# Antibody mutations against a metal-dependent phosphohydrolase

Target, a metal-dependent phosphohydrolase from Desulfovibrionaceae (possibly one domain of it): MSGNPWNQTFSGLAFDLLDPLSNMVNIKDIAHALSNQCRFNGHCKRFYSVAEHCVYVSRVVPKPMRYLALLHDAAETYTNDITRPLKSLLPDFRDVESRIWEVVAHRLNLPREIPEEIHVADQRLLATESEYLMAPAPRPWMVGVEPYDLREIGLRHPGQFGLLPRDAHRMFLERFAELSILEDRS

Starting antibody Fv, with the heavy and light chains each numbered sequentially: VH: EVKLVESGGGLVQPGGSLKLSCATSGFTFSKYAMYWVRQNSEKRLEWVAFILYDGSRKFYADIVKGRFTISRDNAKNTLYLQMSRLKSEDTAMYYCTRDAKSSDDEPRIGFYFGDWGQGTLVTVSA VL: DIQMTQTTSSLSASLGDRVTISCRASQDVYDMLNWYQQKPDGTVKLLIFYADKLESGVPSRFSGSGSGTDYSLTISNLEQEDIATYFCQQYDILLLTFGGGTKLEIL

The two are predicted to dock like this:
Amino acid sequence: MSGNPWNQTFSGLAFDLLDPLSNMVNIKDIAHALSNQCRFNGHCKRFYSVAEHCVYVSRVVPKPMRYLALLHDAAETYTNDITRPLKSLLPDFRDVESRIWEVVAHRLNLPREIPEEIHVADQRLLATESEYLMAPAPRPWMVGVEPYDLREIGLRHPGQFGLLPRDAHRMFLERFAELSILEDRS
Amino acid sequence: EVKLVESGGGLVQPGGSLKLSCATSGFTFSKYAMYWVRQNSEKRLEWVAFILYDGSRKFYADIVKGRFTISRDNAKNTLYLQMSRLKSEDTAMYYCTRDAKSSDDEPRIGFYFGDWGQGTLVTVSA
Amino acid sequence: DIQMTQTTSSLSASLGDRVTISCRASQDVYDMLNWYQQKPDGTVKLLIFYADKLESGVPSRFSGSGSGTDYSLTISNLEQEDIATYFCQQYDILLLTFGGGTKLEIL
């Protein structure tokens, strides 16, 4: 038992924040945590989870990247979703998050590097989310980013954004199971 | 109207073989993952096999692995189950089921059973 | 492996009654739990998915509840057509296991 800082997970594990191990990571904890973590530091007009976001990113990237896209924010299970401007002020946090991502990616058989296509999809989805879930921006922050049409992310109506945690959890696990079968992951 | 019609059941001796068919209509078969589920004489239900909507992925319950093969012919809208080395424990009513989440517009996988056929009886006895 | 247990194999009730059928999992199934109805003629139909969501076309007198390892199907205002056997089923990435069933008879 180390003296390092740790957090208890949903499944009852002690997650070591400074020296994480692969056996501390599992998909049930990831799905639970991400579905209960709000995007945009909670400033959306209604609850909107990291899990729901990840499902949508997985729908808009090329087929070989969909499993990685679903899981690209999985380190946030253990760090929360810290906004990019705030994160830029916290270099020690970035180091902790990067180390956690390495272990999560290893556990899930993912590459450590996130392809540009996922970064582009993430930014385009951010523009879509901002359009439907946020108050009008007081200053430009999505300059030059073309949002997705709702049908591209599998929605027919803006009211379908903002699943409550239980429904987002179901959607995330179902997508994980689907992509695991389609991409022959074990 | 969705229809799933199983056939090919019958009496067979232990060690024998049998091929079940499930003729489908009323939906776009090639968009749906499909399953076989069986119910024994004690009324217990067991999942048997799964096949992806394009046939590229197949999975089996451990108790039938190596003996049963699921297949599909999307041109004929038909699902199959080839059974070999049959045992008395394989005696059951065999149901064809389609995945609950797929739609005619979009292939998806929910991993649970939507529509069920009427079943075809397989009896394995000496 | 996850074991699904329906301890009550048979249940009798009167028309108009409210009945509850129980299902227990050997471990947490995270609400990934369905209920099926099998009529006496053998026809099977999905009633409830994800513990408490009603399948399209199923009467609203059916409802599901529970979490973790303990789940229930409730039928309010029992009708003659509800004579059937009811099965719970968990689904966790192709570990598709059923309970033993609960046969409902109307007095």
């Amino acid at each position: 038992m180390s003296g390092n800082p740790w957090n208890q997970t949903f499944s009852g594990l002690a997650f070591d924040l400074l020296d994480p191990l692969s056996n501390m990571v599992n998909i049930k904890d990831i799905a639970h945590a991400l579905s209960n973590q709000c995007r945009f530091n909670g400033h959306c007009k209604r609850f909107y989870s990291v899990a729901e976001h990840c499902v949508y990113v997985s729908r808009v990237v090329p087929k070989p990247m969909r499993y990685l896209a679903l899981l690209h924010d999985a380190a946030e299970t253990y760090t929360n979703d810290i906004t990019r401007p705030l994160k830029s002020l916290l270099p020690d946090f970035r180091d902790v998050e990067s180390r956690i991502w390495e272990v999560v990616a290893h556990r899930l058989n993912l590459p450590r590097e996130i392809p540009e296509e996922i970064h582009v999809a993430d930014q385009r989805l951010l523009a879509t989310e901002s359009e439907y879930l946020m108050a009008p921006a007081p200053r430009p922050w999505m300059v030059g980013v073309e949002p997705y049409d709702l049908r591209e992310i599998g929605l027919r109506h803006p009211g379908q954004f903002g699943l409550l945690p239980r429904d987002a959890h179901r959607m995330f696990l179902e997508r994980f199971a689907e992509l695991s079968i389609l991409e022959d992951r074990s | 109207e969705v229809k799933l019609v199983e056939s090919g059941g019958g009496l067979v001796q232990p060690g024998g073989s049998l091929k079940l068919s499930c003729a489908t209509s009323g939906f776009t078969f090639s968009k749906y993952a499909m399953y076989w589920v069986r119910q024994n004489s004690e009324k217990r239900l067991e999942w048997v096999a799964f096949i992806l909507y394009d046939g590229s992925r197949k999975f089996y319950a451990d108790i039938v692995k190596g003996r049963f093969t699921i297949s599909r012919d999307n041109a004929k809208n038909t699902l199959y189950l080839q059974m070999s080395r049959l045992k008395s424990e394989d005696t059951a009513m065999y149901y064809c089921t389609r995945d609950a989440k797929s739609s005619d517009d979009e292939p998806r996988i929910g991993f649970y059973f939507g529509d069920w056929g009427q079943g075809t009886l397989v009896t394995v006895s000496a | 492996d996850i074991q699904m247990t329906q301890t009550t194999s048979s249940l009798s009730a009167s028309l108009g009654d409210r009945v509850t059928i129980s299902c227990r999992a050997s471990q947490d199934v995270y609400d990934m739990l369905n209920w099926y109805q099998q009529k006496p003629d053998g026809t099977v139909k999905l009633l409830i998915f994800y513990a408490d969501k009603l399948e399209s076309g199923v009467p609203s007198r059916f409802s599901g509840s529970g979490s973790g390892t303990d789940y229930s199907l409730t039928i309010s205002n029992l009708e003659q057509e509800d004579i059937a056997t009811y099965f719970c089923q968990q689904y966790d990435i192709l570990l598709l296991t059923f309970g033993g069933g609960t046969k409902l008879e109307i007095l």

All structures here, and the direction of every change in binding, were computed and have not been confirmed by measurement.

## Heavy R57K

The first candidate carried one mutation in CDR-H2, heavy R57K. It came out ahead of the starting antibody in the prediction and became the current lead. Heavy Arg57 had packed on the target's Ile181 and Asp184, formed a salt bridge with Asp184, and hydrogen-bonded through its side chain to the backbone of Ile181. Heavy Lys57 gave up that hydrogen bond but kept the salt bridge and the packing, and added contact with Leu182. Retaining a positive charge opposite Asp184 probably made the exchange possible, though the contacts do not fully explain the gain.

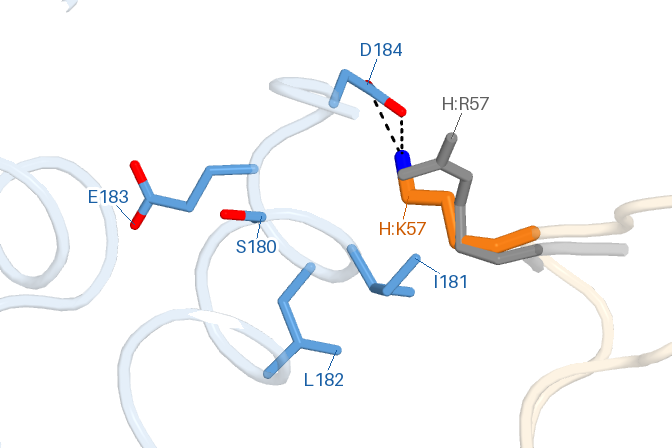
Heavy R57K in close-up, with the old side chain in gray, the new one in orange and target residues Ser180 to Asp184 in blue. Only one of the repeated predictions is pictured each time, with dashes for its possible hydrogen bonds; the description keeps to bonds found in a majority of the models.

## Heavy E106L with light D92I

This candidate joined heavy E106L, in CDR-H3, to light D92I, in CDR-L3. It was far less likely to bind than the current lead, by the model, and was dropped. Heavy Glu106 had formed a salt bridge with the target's Arg59, while sitting near the like-charged Glu178; heavy Leu106 only packed on Arg59 and Gly154. Light Asp92 had formed a salt bridge with Lys28, whereas light Ile92 packed on Leu173 instead. Losing two pairings of opposite charge may account for much of the drop, but the mutations were not separated.

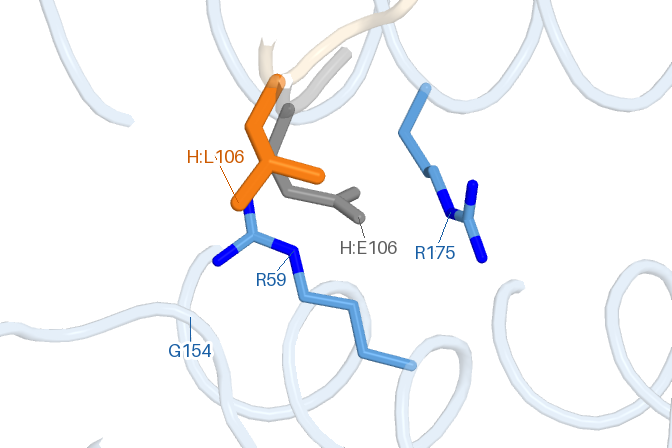
Heavy E106L in close-up, with target residues Arg59, Gly154 and Arg175.

## Heavy R108P with light Y50H, D52T and Y91V

Four mutations came together here: heavy R108P in CDR-H3, light Y50H and D52T in CDR-L2, and light Y91V in CDR-L3. The candidate underperformed the current lead by a wide margin in silico, and the lead stood. The model could not place it reliably, so only the lost contacts can be described. Heavy Arg108 had packed on the target's Glu178 and made a backbone hydrogen bond to it. Light Tyr50 had packed on Arg166 and Arg170 and hydrogen-bonded with Arg166, light Asp52 had formed a salt bridge with Arg166, and light Tyr91 had sat at the margin near Glu174. Uncharged Thr52 could not replace Asp52's salt bridge, which is one plausible contributor among the four.

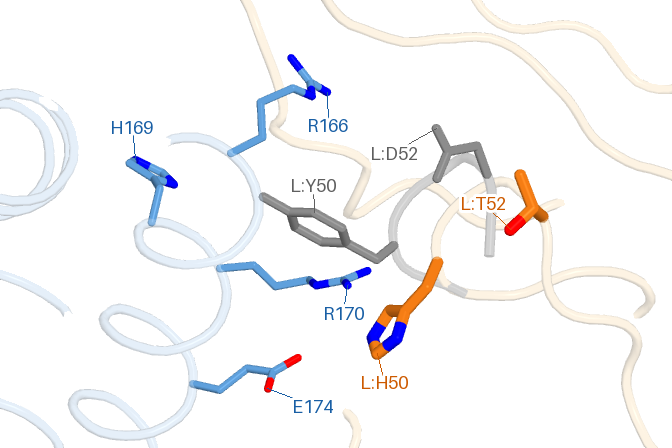
Light Y50H and D52T in close-up, with target residues Arg166, His169, Arg170 and Glu174.

## Heavy P107N and F111W with light M32Q and Y91R

The next candidate combined heavy P107N and F111W, both in CDR-H3, with light M32Q in CDR-L1 and light Y91R in CDR-L3. Together they were predicted to be severely damaging, and none was kept. Again no dependable arrangement emerged. In the current lead, heavy Phe111 had packed on the target's Ala177, Glu178 and Ile181. The other three residues had been peripheral: heavy Pro107 near Glu174 and Glu178, light Met32 near Leu173 and Glu174, and light Tyr91 near Glu174. The larger Trp may have fitted poorly where Phe111 had packed, but this candidate cannot show which mutation did the harm.

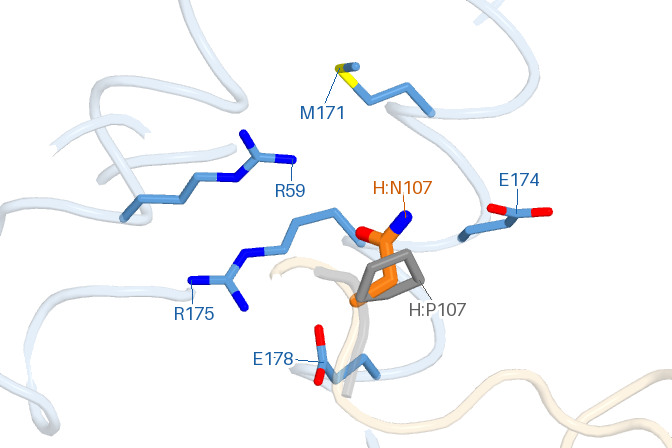
Heavy P107N laid onto the earlier design's pose, with target residues Arg59, Met171, Glu174, Arg175 and Glu178.

## Light Y30D and I93F

Light Y30D, in CDR-L1, was paired with light I93F, in CDR-L3. The pair was predicted to be tolerated, coming out about level with the current lead, which was retained unchanged. Light Tyr30 had packed on the target's Phe10 and Lys28. Light Asp30 lost Phe10 but formed a salt bridge with Lys28 and also packed on His169 and Leu173. Light Ile93 had no steady target contact in the lead, while Phe93 packed on Ile27 and Phe176. The new charge pairing may have been offset by the loss at Phe10.

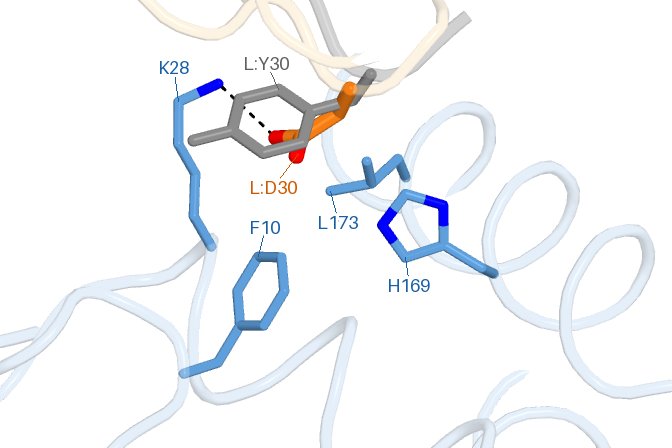
Light Y30D in close-up, with target residues Phe10, Lys28, His169 and Leu173.

## Light V29G and I93F

Light I93F returned, this time with light V29G in CDR-L1. This candidate outperformed the current lead in silico and replaced it, carrying both mutations forward with heavy Lys57. Neither light Val29 nor Gly29 made steady contact with the target, but Phe93 packed on Ala177 and Ile181. The modelled binder also shifted: heavy Phe50 and Leu52 gained contact with Ile181, and heavy Tyr53 with Leu182, while light Tyr30 lost Phe10 and Lys28 and light Tyr50 lost its backbone hydrogen bond to Arg166. Greater nonpolar contact is a reasonable explanation, but the credit cannot be divided between the two mutations.

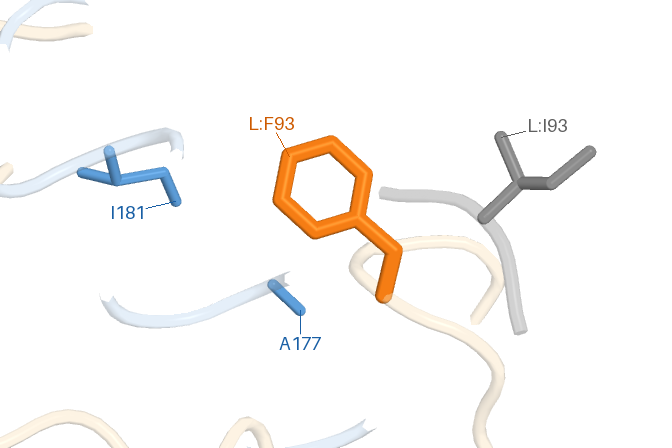
Light I93F in close-up, with target residues Ala177 and Ile181.

## Heavy Y53W with light Y30D, Y50F and Y91S

This candidate added heavy Y53W in CDR-H2 and light Y30D, Y50F and Y91S, one in each light-chain CDR. It was more likely to bind than its predecessor, by the model, and all four mutations entered the current lead. Heavy Trp53 kept Tyr53's packing on the target's Leu182. Light Tyr30 had packed on His169; Asp30 kept that contact, packed on Lys28 and Leu173, and formed a salt bridge with Lys28. Light Tyr50 had packed on Arg170 and Glu174 and hydrogen-bonded to Glu174. Phe50 kept the packing and made a backbone hydrogen bond to Arg170 instead. Light Tyr91 lost its hydrogen bond to Glu174 on becoming Ser. The opposite charges of Asp30 and Lys28 may have helped, but no single mutation was isolated.

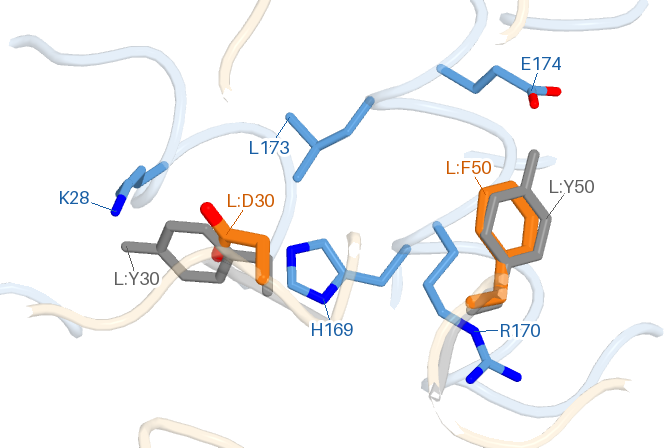
Light Y30D and Y50F, with the old binder laid onto the new pose and target residues Lys28, His169, Arg170, Leu173 and Glu174.

## Heavy Y112H

Heavy Y112H, in CDR-H3, was tested alone. It was predicted to be neutral, and the current lead kept Tyr112. Both side chains lay at the edge of the interface, with only marginal contact to the target's Glu174. Elsewhere, light Phe93 lost its packing on Phe176, and light Asp52 came near the like-charged Asp167. With so little contact at position 112, there was probably little to gain or lose.

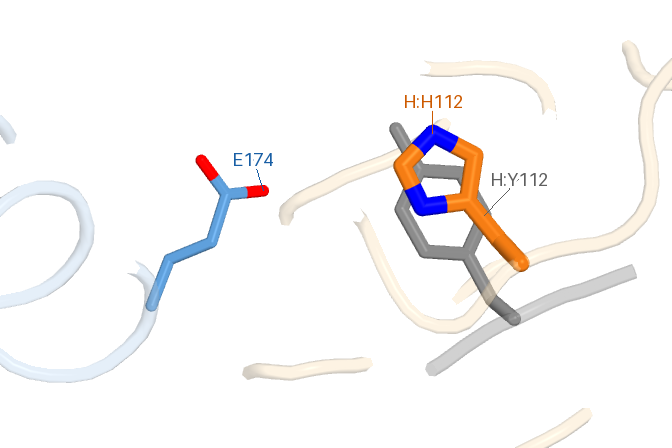
Heavy Y112H in close-up, with target residue Glu174.

## Heavy P107L

Heavy P107L, also in CDR-H3, was another single mutation. It was expected to hurt, and Pro107 stayed. Both Pro107 and Leu107 made only marginal contact with the target's Glu178. Light Phe93 exchanged packing on Phe176 for packing on Ile181. These contacts do not explain the result; an effect on the loop itself is possible but was not shown.

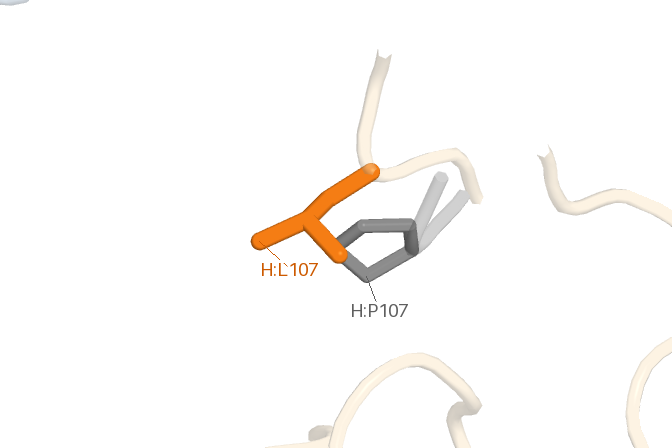
Heavy P107L in close-up, with no target residue close enough to be drawn.

## Heavy K101R and I109F

Two CDR-H3 mutations were combined, heavy K101R and I109F. The candidate came out behind the current lead in the prediction, and both were set aside. Heavy Arg101 preserved Lys101's packing and salt bridge with the target's Glu174. Heavy Phe109 likewise preserved Ile109's backbone hydrogen bond to Glu178 and its packing on Glu178, Ile181 and Leu182. Heavy Phe111, however, lost its packing on Glu178. The larger side chains may have disturbed the neighboring fit, although the direct contacts offer no clear cause.

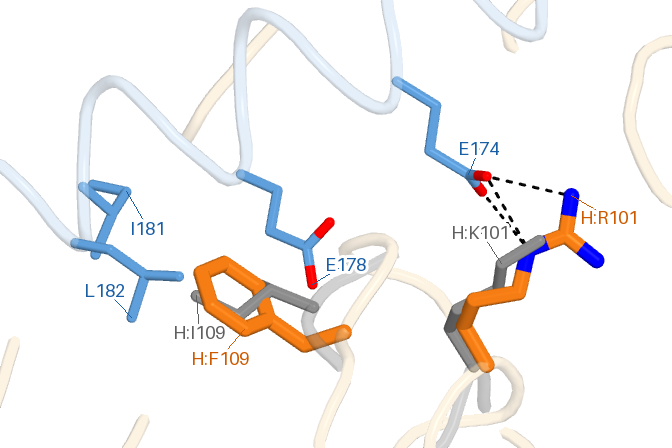
Heavy K101R and I109F in close-up, with target residues Glu174, Glu178, Ile181 and Leu182.

## Light F93I

Light F93I restored the original CDR-L3 residue within the current lead. The change was predicted to make almost no difference, and the lead kept Phe93. Phe93 had packed on the target's Phe176, Ala177 and Ser180, while Ile93 packed on Ala177 and Ile181. Both side chains are nonpolar, which probably let either serve beside this surface.

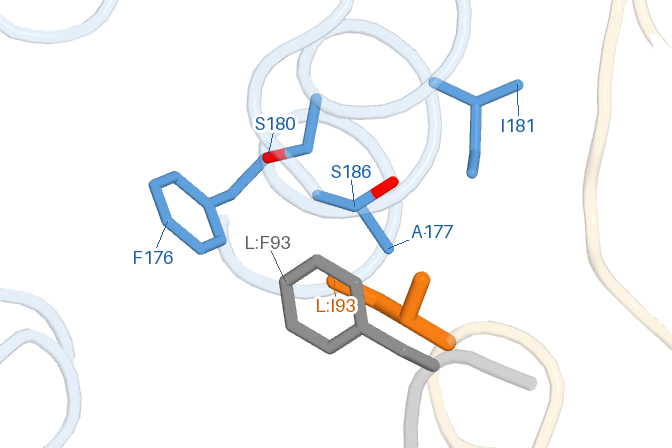
Light F93I in close-up, with target residues Phe176, Ala177, Ser180, Ile181 and Ser186.

## Heavy K101Y with light F50E

Heavy K101Y, in CDR-H3, was joined to light F50E, in CDR-L2. By the model, this candidate was much less likely to bind, and the current lead was unchanged. No trustworthy placement was obtained. In the lead, heavy Lys101 had packed on the target's Glu174 and formed a salt bridge with it, while light Phe50 had packed on Arg170 and Glu174 and made a backbone hydrogen bond to Arg170. The pair would have removed a positive charge and added a negative one near Glu174, a likely source of trouble, though their separate effects are unknown.

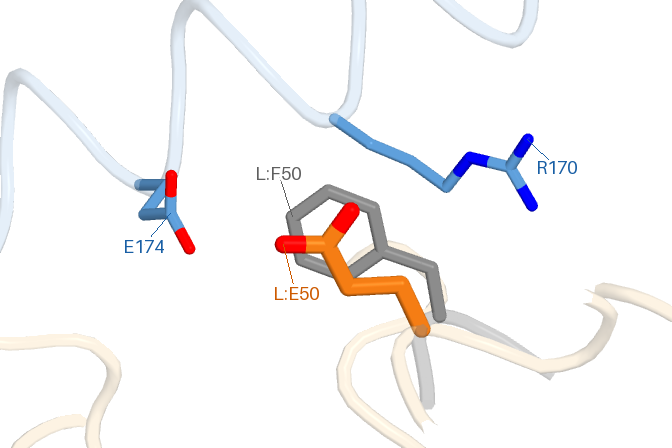
Light F50E laid onto the earlier design's pose, with target residues Arg170 and Glu174.

## Heavy L52P and F111Y

This candidate paired heavy L52P, in CDR-H2, with heavy F111Y, in CDR-H3. It fell far behind the current lead in the prediction, and neither mutation was adopted. The model did not settle on a credible complex. Heavy Leu52 had packed on the target's Leu182, and heavy Phe111 on Ala177, Glu178 and Ile181. Proline is more rigid than leucine and may have disturbed CDR-H2, but Tyr111 could also have contributed.

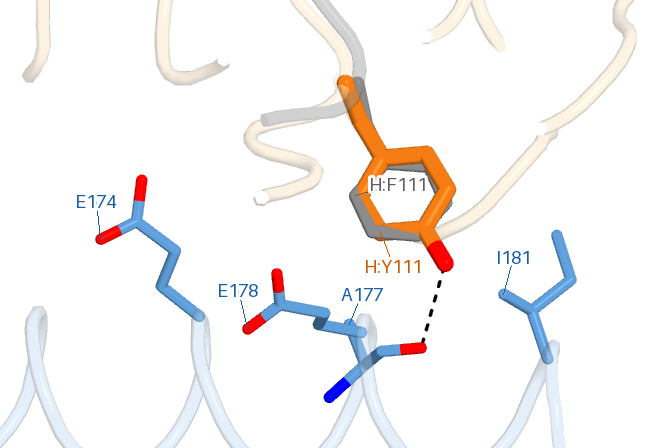
Heavy F111Y in close-up, with target residues Glu174, Ala177, Glu178 and Ile181.

## Heavy L52Y, G110A and F111K with light F50I

Four mutations were made at once: heavy L52Y in CDR-H2, heavy G110A and F111K in CDR-H3, and light F50I in CDR-L2. The combination was predicted to be highly damaging, so the current lead remained. Its placement was too uncertain for new contacts to be read. The contacts at stake were heavy Leu52 on the target's Leu182, heavy Phe111 on Ala177, Glu178 and Ile181, and light Phe50 on Arg170 and Glu174; heavy Gly110 had only approached Glu174. Charged Lys111 was probably a poor substitute for Phe beside Ala177 and Ile181, but the blame cannot be assigned to it alone.

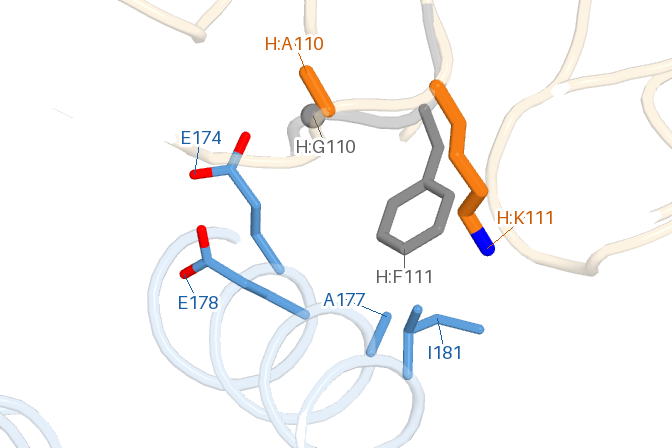
Heavy G110A and F111K laid onto the earlier design's pose, with target residues Glu174, Ala177, Glu178 and Ile181.

## Heavy F111M

Heavy F111M was tested by itself in CDR-H3. It was predicted to be tolerated, roughly matching the current lead, which kept Phe111. Met111 still packed on the target's Ala177 and Ile181 but lost Phe111's contact with Glu178. Elsewhere, light Asp31 gained a salt bridge with Arg170. Met is also nonpolar, which probably preserved the main character of this contact.

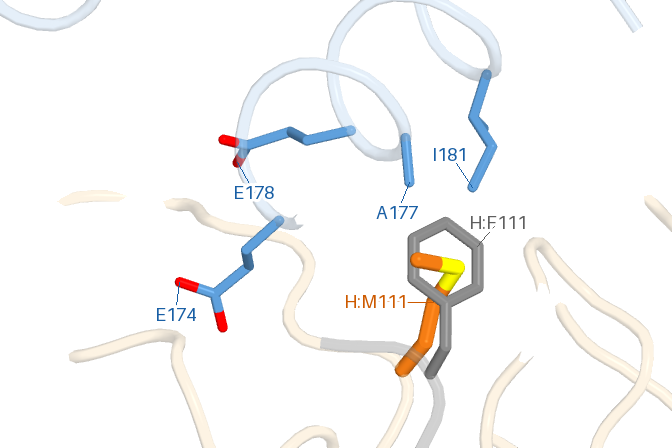
Heavy F111M in close-up, with target residues Glu174, Ala177, Glu178 and Ile181.

## The best design

The overall best was the lead established by heavy Y53W with light Y30D, Y50F and Y91S. It also carried heavy R57K and light V29G and I93F, and was predicted to be far better than the starting antibody.

Best design, heavy and light chains: VH: EVKLVESGGGLVQPGGSLKLSCATSGFTFSKYAMYWVRQNSEKRLEWVAFILWDGSKKFYADIVKGRFTISRDNAKNTLYLQMSRLKSEDTAMYYCTRDAKSSDDEPRIGFYFGDWGQGTLVTVSA VL: DIQMTQTTSSLSASLGDRVTISCRASQDGDDMLNWYQQKPDGTVKLLIFFADKLESGVPSRFSGSGSGTDYSLTISNLEQEDIATYFCQQSDFLLLTFGGGTKLEIL

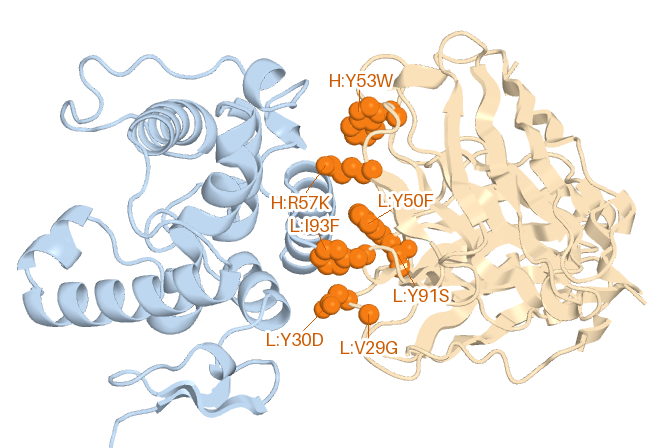
The whole final complex, with the target in pale blue, the binder in pale orange and the side chains that differ from the start as orange spheres.

## What this target wants from a binder

The predictions favor nonpolar side chains around the target's Ala177, Ile181 and Leu182. Heavy Leu52, Trp53, Phe59, Ile109 and Phe111, with light Phe93 and Leu94, supplied them in the best design. Position 111 accepted Phe or Met; Trp, Tyr and Lys appeared there only in failed combinations. Light position 93 accepted Phe or Ile in the final setting.

Around this patch, charge should complement the target. Heavy Lys57 faced Asp184, and Lys101 faced Glu174. On the light chain, Asp30 faced Lys28, Asp31 faced Arg166, and Asp52 faced Arg166 and Arg170. Losing acidic residues at heavy 106 or light 92 and 52 looks risky, though those losses were never tested alone. Light position 50 is best kept aromatic, as Phe or Tyr: His, Glu and Ile there all belonged to failed combinations.

Heavy Pro107 deserves caution despite its slight contact, because Leu alone was predicted to be worse. Heavy position 112 seems more permissive, at least toward His. Above all, the predictions favor keeping the nonpolar center and its surrounding charge pairs together, and testing changes to them singly.